The target is a lipoprotein from Hyphomicrobiales.

Target sequence: MIRTPLLLCAAAMTLAGCQTPAPQSVLDSQRPPSSSVKRENVDALRGTIKPGYFVKAEISSVVLLDPEKQVYAYCTRTTERANPNWSYIDLTLKQNMIMGVSKNDYRCRDERLRYYDFPELRNMKY

Starting nanobody, numbered sequentially along the chain: DVQLVESGGGLVQPGGSLRLSCAASESNFIYYYMAWYRQGPGEQRELVAVISTSGRTNYADSVKGRFTISRDNAKNMVYLLMSNLRPEDTAVYYCNRLPFDPWGQGTQVTVSS

The predicted pose of the binder on its target:
């Protein structure tokens, strides 16, 4: 009998790995990304990704991960000419600033998470 | 290609202070959302502090109140002033842009009694 802890995983997990499905309460907290969240994401990338690099770009709803610490999260997913598969980035926000970035896409692939077109990222300019 | 060079690490006693520097070679530095990360022995790399293009800052809870990130856009520099250092702050410290780029060599900070 294997019991998976409810908390976010440490490096060592059981058969299910480090990937525990988000509680329904987190998914119920979904809100569409605000213009300020989208702008913050574009501003964080503007110096590092050349215009026109992404073929598709989408941004998820924002969720409240930790009500006590007021930690929010969202995802982006993108494609590029050389790779048509979605690449996901998981981002956490605290006090309206990006405070965590991860390529671990488990949370971002949850089918209950809504995605929206992100033309501001796809069409970003310097 | 971006070249970021970390420096300023060393051996320091608990309670001491150290200032890390990150030199960027690119003229586009003012557009970069910059961060410091650290990786202790056997640990995953963790984000420690972030500074936006406009100078807004935020910190991991473990260092809030002890560390200060700052930038000097005229010199293409980012700094991490670390105060009241503890043995658990021992790590290789890296600067990087948000989001991900190739990692540099980092600079070792060792806090030892």
């Amino acid at each position: 009998m294997i019991r998976t802890p409810l908390l976010l995983c440490a490096a060592a997990m059981t058969l299910a790995g480090c990937q525990t499905p988000a509680p329904q309460s987190v998914l119920d907290s979904q809100r569409p990304p605000s213009s300020s969240v989208k702008r913050e994401n574009v501003d964080a990338l503007r110096g590092t990704i050349k215009p026109g690099y992404f073929v598709k770009a989408e941004i998820s709803s924002v969720v409240l991960l930790d009500p006590e610490k007021q930690v929010y999260a969202y995802c982006t997913r993108t494609t590029e000419r050389a790779n048509p598969n979605w690449s996901y980035i998981d981002l956490t926000l605290k006090q309206n600033m990006i405070m965590g970035v991860s390529k671990n896409d488990y949370r971002c692939r949850d089918e209950r998470l809504r995605y929206y077109d992100f033309p501001e990222l796809r069409n970003m300019k310097y | 290609d971006v070249q970021l060079v970390e420096s300023g690490g060393g051996l320091v006693q608990p309670g001491g202070s150290l200032r890390l520097s990150c030199a960027a070679s690119e003229s586009n530095f003012i557009y970069y959302y910059m961060a410091w990360y650290r990786q202790g022995p056997g640990e995953q790399r963790e984000l420690v502090a972030v500074i936006s293009t406009s100078g807004r800052t935020n910190y991991a809870d473990s260092v809030k109140g002890r560390f200060t990130i700052s930038r000097d856009n005229a010199k293409n520099m980012v700094y991490l002033l670390m105060s009241n250092l503890r043995p658990e702050d021992t790590a290789v410290y890296y600067c990087n842009r948000l989001p991900f780029d190739p990692w540099g060599q980092g600079t070792q900070v060792t806090v030892s009694s």

Every structure and binding effect described here comes from prediction, and none has been measured.

What happens when the starting nanobody, our first baseline, receives Tyr33→Leu/Arg56→Tyr? Tyr33 in CDR1 hydrogen-bonds to target Glu40 and rests against Glu40, Ala44 and Met97. Arg56 in CDR2 forms a salt bridge with the same glutamate and also lies against target Met97. The variant is a much poorer predicted binder, with no reliable placement on the target. Losing both polar partners of Glu40 is a plausible cause, though the edits cannot be judged separately.

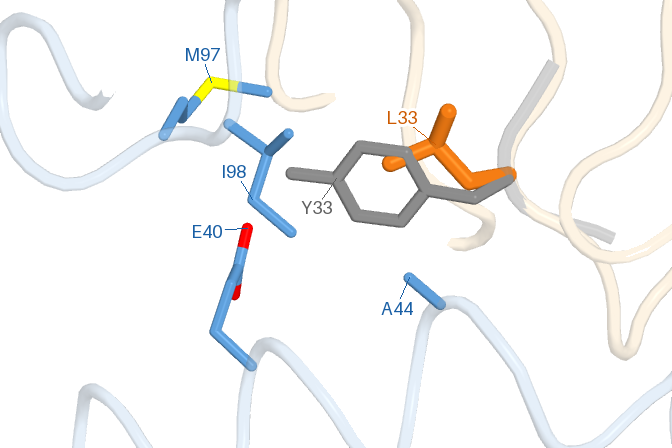
Tyr33→Leu, with the variant laid onto the earlier pose, near target Glu40, Ala44, Met97 and Ile98; close-ups show old side chains in gray, new ones in orange and target residues in blue. The close-ups each come from a single predicted structure, whose polar contacts are dashed; the text counts only contacts that most of the models share.

How does Ser52→Asp fare, at a CDR2 position that only grazes target Met97? It is expected to reduce affinity, and the binding arrangement becomes uncertain. The serine's faint contact explains little, but an added negative charge may be unwelcome near target Glu40.

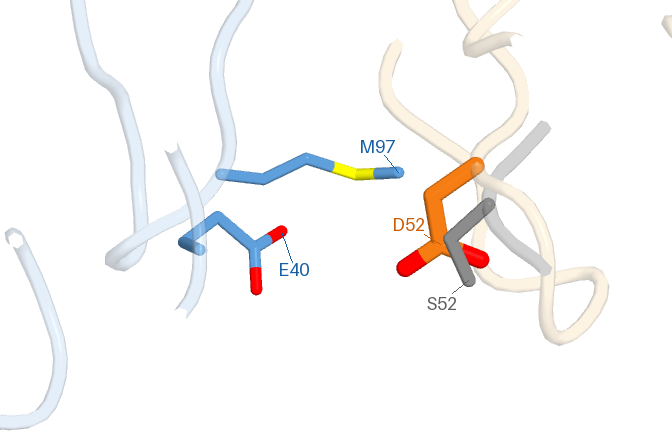
Ser52→Asp beside target Glu40 and Met97.

What about Arg56→Leu alone, replacing the residue that pairs with target Glu40 and leans on Met97? This is a poorer predicted binder, without a dependable pose. Leucine could suit a methionine neighbor but cannot form a salt bridge, which suggests that arginine supplies more than a nonpolar surface.

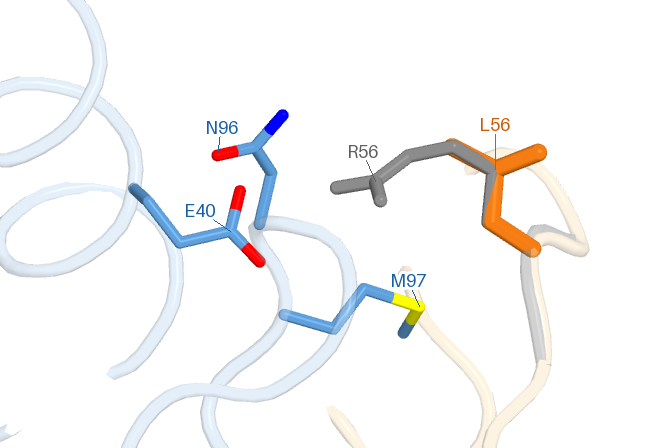
Arg56→Leu, laid onto the earlier pose, with target Glu40, Asn96 and Met97.

What follows from Arg56→Ile/Arg97→Pro? Besides Arg56, with its Glu40 and Met97 contacts on the target, this round changes a CDR3 arginine that brushes target Gly47 and Thr48. Predicted affinity falls sharply, and no convincing complex emerges. Isoleucine cannot keep the salt bridge, and proline might also distort the base of CDR3.

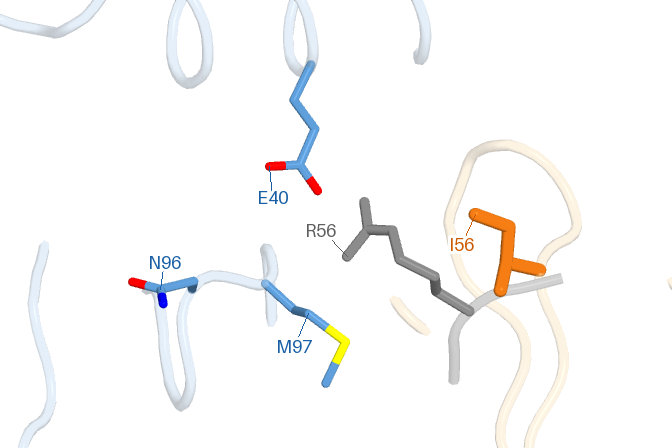
Arg56→Ile near target Glu40, Asn96 and Met97.

How do the same two arginines respond to the polar replacements Arg56→Asn/Arg97→His? The pair is expected to reduce affinity greatly, again leaving the pose unresolved. Asparagine can form hydrogen bonds, but it is short and neutral, so it probably cannot stand in for arginine opposite target Glu40. The histidine's share of the loss is unknown.

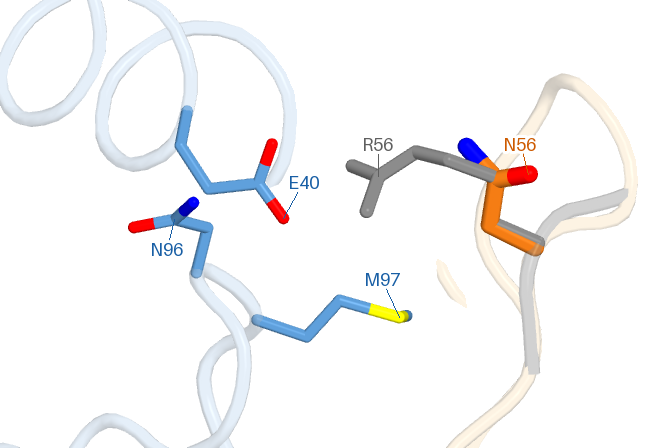
Arg56→Asn, laid onto the earlier pose, alongside target Glu40, Asn96 and Met97.

What does Pro99→Leu do in CDR3, where the proline rests on target Leu45? It yields a far better predicted binder and becomes the baseline. Leucine keeps the Leu45 contact and reaches target Ile89 and Val101, apparently filling a hydrophobic patch between helix and strands.

Its neighbors adjust too. Binder Tyr32 now meets target Arg46, binder Arg97 hydrogen-bonds to target Thr48, and binder Leu98 settles against target Ile98. Binder Tyr33 and Phe100 give up their packing on target Met97 and Val101, respectively.

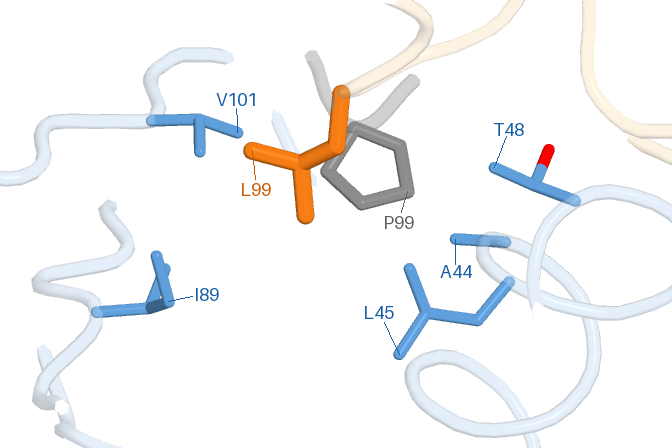
Pro99→Leu among target Ala44, Leu45, Thr48, Ile89 and Val101.

Where does Tyr33→Arg/Leu99→Ala lead? In this baseline, Tyr33 lies against target Glu40 and Ala44 and hydrogen-bonds to both Glu40 and the backbone of Ile98, while Leu99 covers target Leu45, Ile89 and Val101. The result is a much poorer predicted binder whose position is uncertain. Arginine could in principle pair with Glu40, but it lacks the flat ring, and alanine is probably too small for the hydrophobic patch.

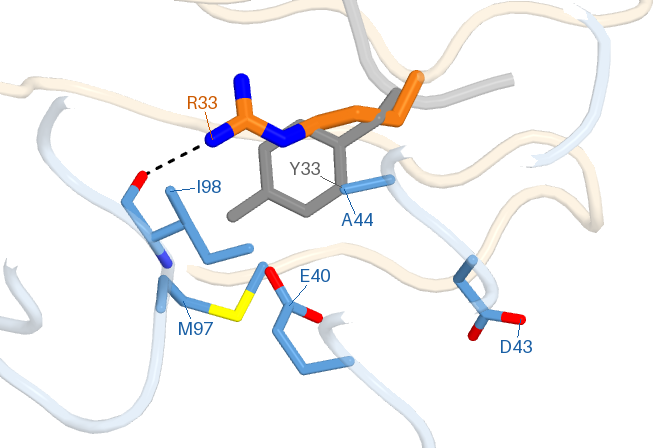
Tyr33→Arg with target Glu40, Asp43, Ala44, Met97 and Ile98.

And Arg56→Ser/Leu99→Ser, which changes both the salt-bridge partner of target Glu40 and the leucine on the Leu45 patch? A large reduction in affinity is expected, with no trustworthy pose. Serine offers neither the charge of one residue nor the nonpolar bulk of the other, so two separate parts of the interface probably suffer.

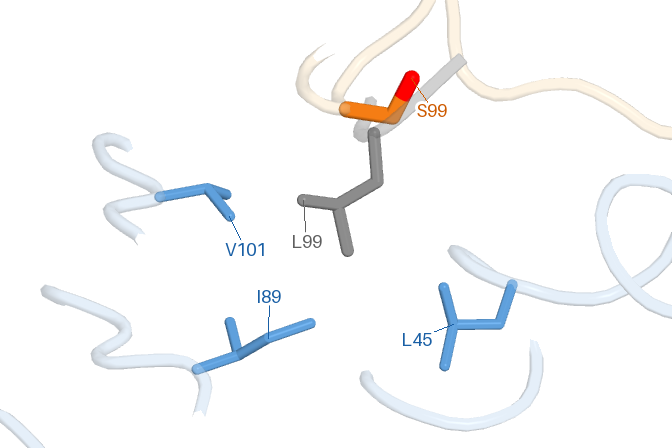
Leu99→Ser facing target Leu45, Ile89 and Val101.

Does side-chain branching matter in Leu98→Ile, at the CDR3 residue lying against target Ile98? Predicted affinity is essentially unchanged, and the baseline keeps its leucine. The isoleucine contacts target Ile98 and also Val101. Either branched hydrophobic residue seems to fit, and an extra contact need not bring a gain.

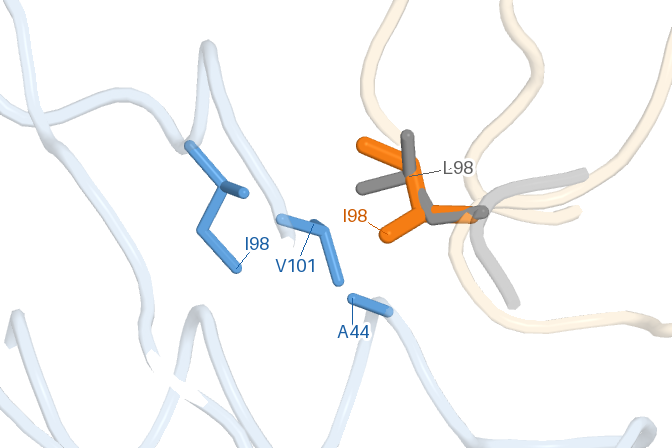
Leu98→Ile next to target Ala44, Ile98 and Val101.

What is the combined effect of Asn28→Ile/Tyr32→Phe/Arg56→Ser/Leu99→Pro? In CDR1, Asn28 has no lasting contact and Tyr32 rests on target Arg46 and Gly47. Arg56 still pairs with target Glu40, and Leu99 sits on the Leu45 patch. Together the edits make a far poorer predicted binder that cannot be placed reliably. Removing the salt bridge and undoing the earlier leucine gain could account for this, so little is learned about the CDR1 edits.

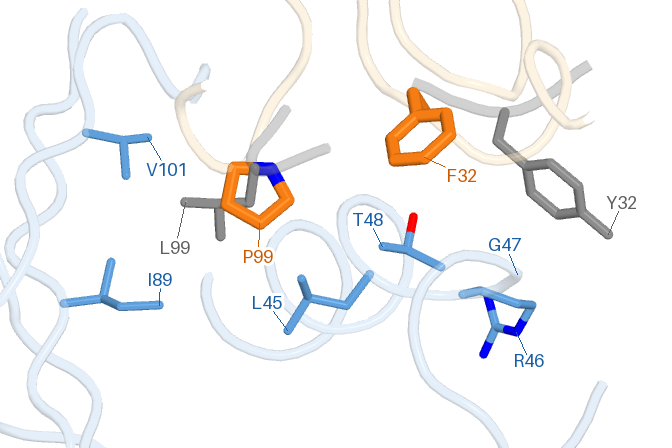
Leu99→Pro/Tyr32→Phe with target Leu45, Arg46, Gly47, Thr48, Ile89 and Val101.

How does CDR2 take Ser52→Ala/Arg56→Tyr? Ser52 skims target Met97, while Arg56 lies against it and pairs with Glu40. These edits are expected to reduce affinity. Both new side chains make only glancing contact with Met97, and the salt bridge is gone. Binder Tyr33 also loses its hydrogen bond and packing with target Glu40, and binder Leu99 leaves target Leu45. Arg56 may therefore help seat the wider interface, although the alanine could contribute to the loss.

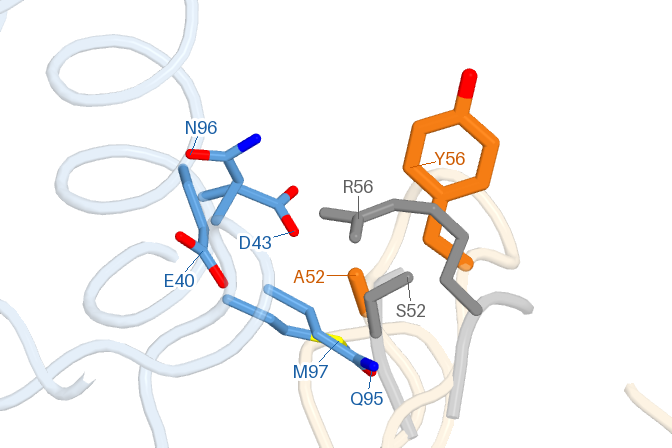
Arg56→Tyr/Ser52→Ala near target Glu40, Asp43, Gln95, Asn96 and Met97.

What comes of Tyr33→Leu/Asn58→Gln/Tyr59→Leu/Phe100→Tyr? Tyr33 engages target Glu40, Ala44 and the Ile98 backbone. Asn58 in CDR2 hydrogen-bonds to target Gln95 and the Lys94 backbone while lying against Met97 and Met99. Tyr59 and Phe100 lightly brush target Met99 and Thr48, respectively. Predicted binding is much poorer, and the pose is unsettled. Leucine cannot make the hydrogen bonds of Tyr33, and the longer glutamine may misalign those of Asn58, but no single edit can be blamed.

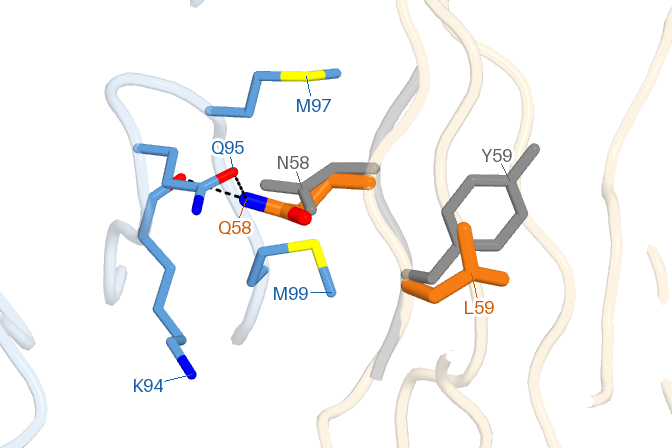
Asn58→Gln/Tyr59→Leu beside target Lys94, Gln95, Met97 and Met99.

What does Asn28→Pro do at a position with no persistent target contact? It gives a poorer predicted binder. The proline makes no lasting contact either, but binder Arg97 loses its hydrogen bond to target Thr48, and binder Tyr33 regains target Met97. An indirect effect on loop shape is possible, though the contacts give no clear explanation.

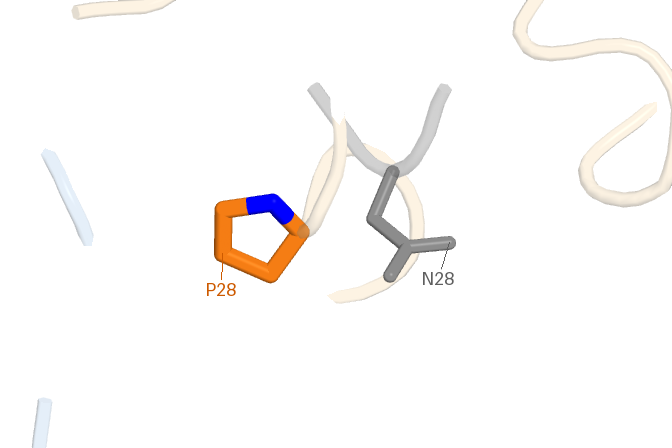
Asn28→Pro, with no target residue near enough to be drawn.

How about Tyr31→Thr/Tyr32→Gln in CDR1? Tyr31 makes no sustained contact, whereas Tyr32 rests on target Arg46 and Gly47. The pair is expected to enhance affinity and is carried into the baseline. Thr31 stays clear of the target, and Gln32 only grazes its Arg46, Gly47 and Thr48.

Elsewhere, binder Tyr33 adds packing on target Asp43 and Met97, and binder Leu99 reaches target Ala44. Hydrogen bonds are lost from Tyr33 to the target's Ile98 backbone, and from binder Arg97 to target Thr48 and the Gly47 backbone. Smaller CDR1 side chains may let the nanobody settle against the helix, but neither edit can be credited alone.

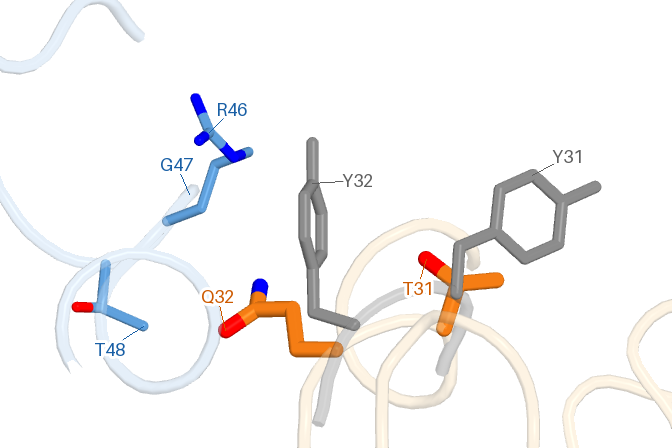
Tyr32→Gln/Tyr31→Thr by target Arg46, Gly47 and Thr48.

What happens with Asn28→Pro/Ser52→Thr/Ser54→Asp/Asp101→Phe? Asn28 and Ser54 have no regular contacts, Ser52 skims target Asp43 and Met97, and Asp101 in CDR3 just reaches target Lys103. This is a better predicted binder, and all four edits enter the baseline.

Phe101 lies against target Ile89, Val101 and Lys103, plausibly extending the hydrophobic interface. Thr52 brushes target Glu40 and Met97, while Pro28 and Asp54 make no lasting contact. Binder Gln32 gains a hydrogen bond to the target's Gly47 backbone, binder Asn58 gains one to target Gln95, and binder Tyr33 leaves target Met97. Pro28 was unfavorable alone, so being carried along does not show that it helps.

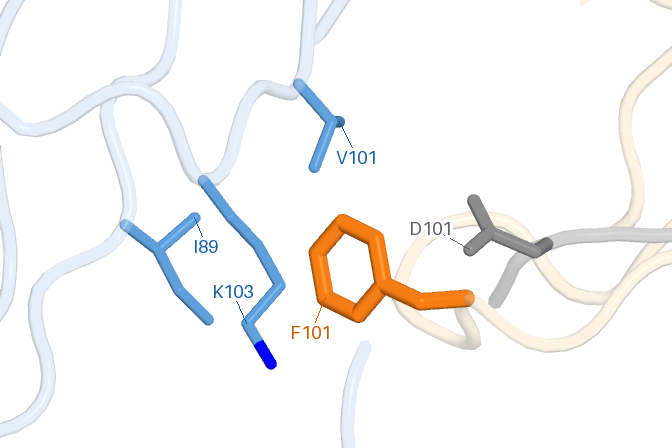
Asp101→Phe with target Ile89, Val101 and Lys103.

What does the single reversal Phe101→Asp reveal about the ring lying on target Ile89, Val101 and Lys103? It is expected to reduce affinity. The aspartate holds no steady contact, even with a positively charged lysine nearby. This isolates a contribution from Phe101 and suggests that covering nonpolar surface matters more here than offering an opposite charge.

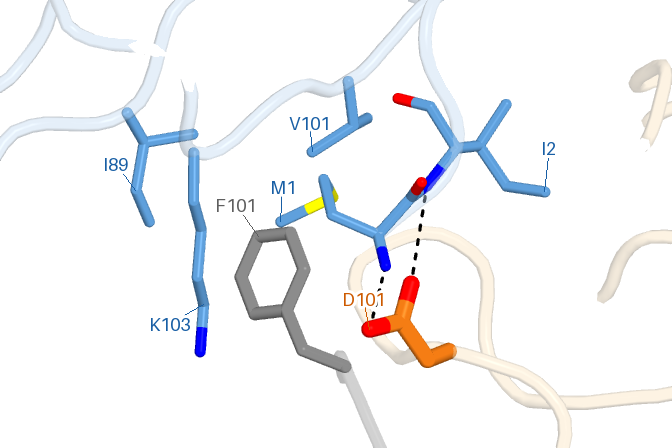
Phe101→Asp with target Met1, Ile2, Ile89, Val101 and Lys103.

How does the interface respond to Gln32→Arg/Tyr33→Phe/Val50→Ile/Leu99→Met? Gln32 rests on target Gly47 and hydrogen-bonds to its backbone. Tyr33 hydrogen-bonds to target Glu40 and lies along Glu40, Asp43 and Ala44. Val50 in CDR2 touches target Met99, and Leu99 covers target Ala44, Leu45 and Val101. The variant is a much poorer predicted binder.

Arg32 trades Gly47 for a salt bridge with target Asp43, and Ile50 moves to target Met97. The binder's new Met99 keeps the leucine's partners and adds target Leu91. Phe33 still rests on Glu40 and Ala44 but has no hydroxyl for the hydrogen bond. Binder Asn58 also loses its bond to target Gln95, while binder Arg97 gains one to the target's Gly47 backbone. The lost hydrogen bonds may outweigh the additions, though these edits remain entangled.

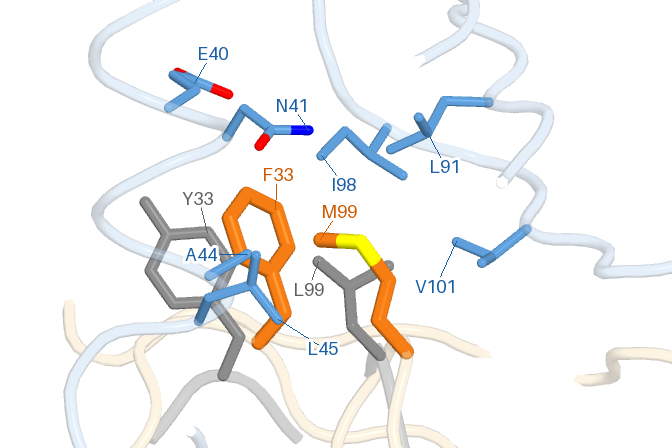
Leu99→Met/Tyr33→Phe among target Glu40, Asn41, Ala44, Leu45, Leu91, Ile98 and Val101.

What if Leu99→Asn puts an amide of similar size where leucine meets target Ala44, Leu45 and Val101? Affinity is expected to drop steeply. Asparagine only skims Val101, and the nanobody shifts. Binder Tyr33 and Arg97 find hydrogen bonds to the target backbone, but the bond from binder Gln32 to target Gly47 disappears, as does packing of Tyr33 on target Asp43 and of binder Phe100 on target Thr48. The patch appears to need nonpolar character as well as size.

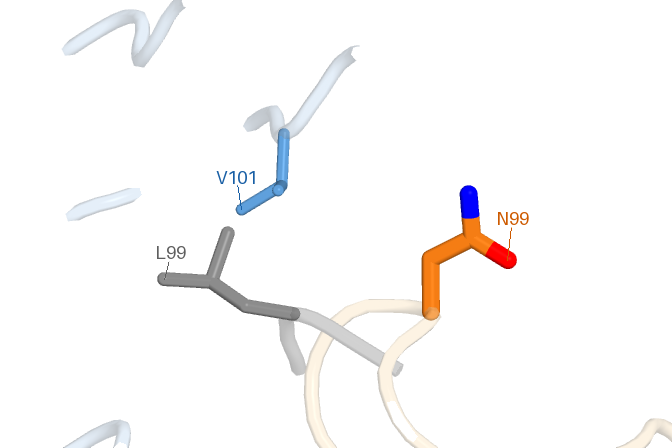
Leu99→Asn near target Val101, with the old binder laid onto the new pose.

And what of Leu98→Met, where leucine now lies against target Ile98 and Val101? The variant is a poorer predicted binder, so leucine stays. Methionine keeps target Ile98 but exchanges Val101 for Ala44. Since isoleucine was tolerated in an earlier baseline, a compact, branched side chain may fit here better than a long, flexible one.

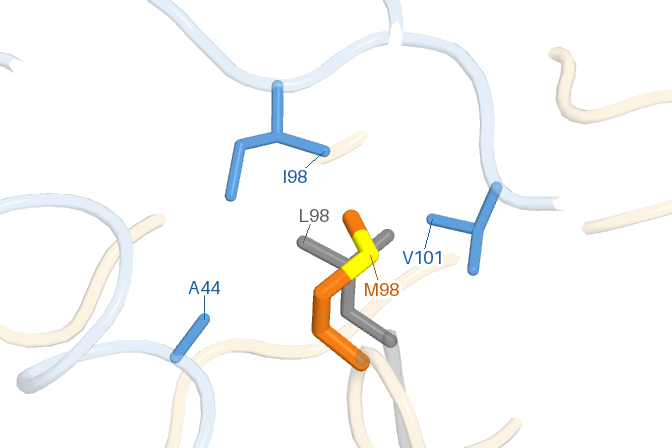
Leu98→Met beside target Ala44, Ile98 and Val101.

The best design overall carries Asn28→Pro/Tyr31→Thr/Tyr32→Gln/Ser52→Thr/Ser54→Asp/Pro99→Leu/Asp101→Phe. It is a far better predicted binder than the starting nanobody, and its interface is modelled with confidence.

Final sequence: DVQLVESGGGLVQPGGSLRLSCAASESPFITQYMAWYRQGPGEQRELVAVITTDGRTNYADSVKGRFTISRDNAKNMVYLLMSNLRPEDTAVYYCNRLLFFPWGQGTQVTVSS

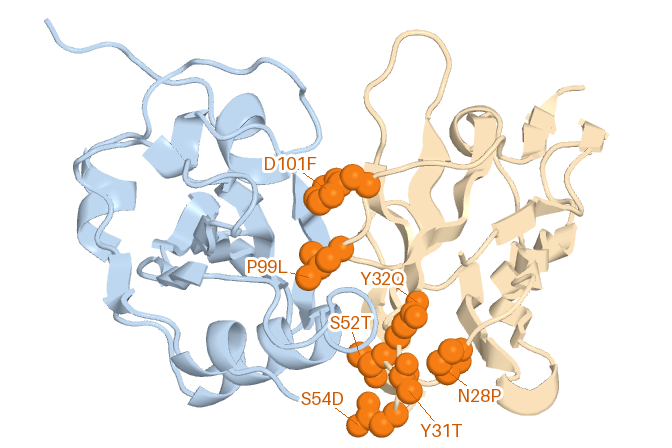
The whole final complex, with the target in pale blue, the binder in pale orange and the side chains that differ from the start as orange spheres.

For this target, the predictions favor a hydrophobic CDR3 paired with polar contacts to Glu40. In CDR3, they prefer leucine at 99 against target Ala44, Leu45 and Val101, leucine or isoleucine at 98 against target Ile98 and Val101, and phenylalanine at 101 over target Ile89, Val101 and Lys103. Target Glu40 is best served by a salt bridge from binder Arg56 and a hydrogen bond from binder Tyr33, although the tyrosine was only ever changed alongside other residues.

Around this core, binder Leu47 and Val50 rest on target Met99, binder Asn58 hydrogen-bonds to target Gln95 and the Lys94 backbone, and binder Asp61 pairs with Lys94. Binder Gln32 and Phe100 meet the target loop at Gly47 and Thr48. None of these positions was tested alone, and the smaller residues at binder positions 31 and 32 are favored only as a pair.

The predictions argue against a neutral residue at binder position 56, aspartate at 52 or 101, methionine at 98, and proline or a polar side chain at 99. They also give little reason to trade the core contacts for new hydrogen bonds or salt bridges elsewhere.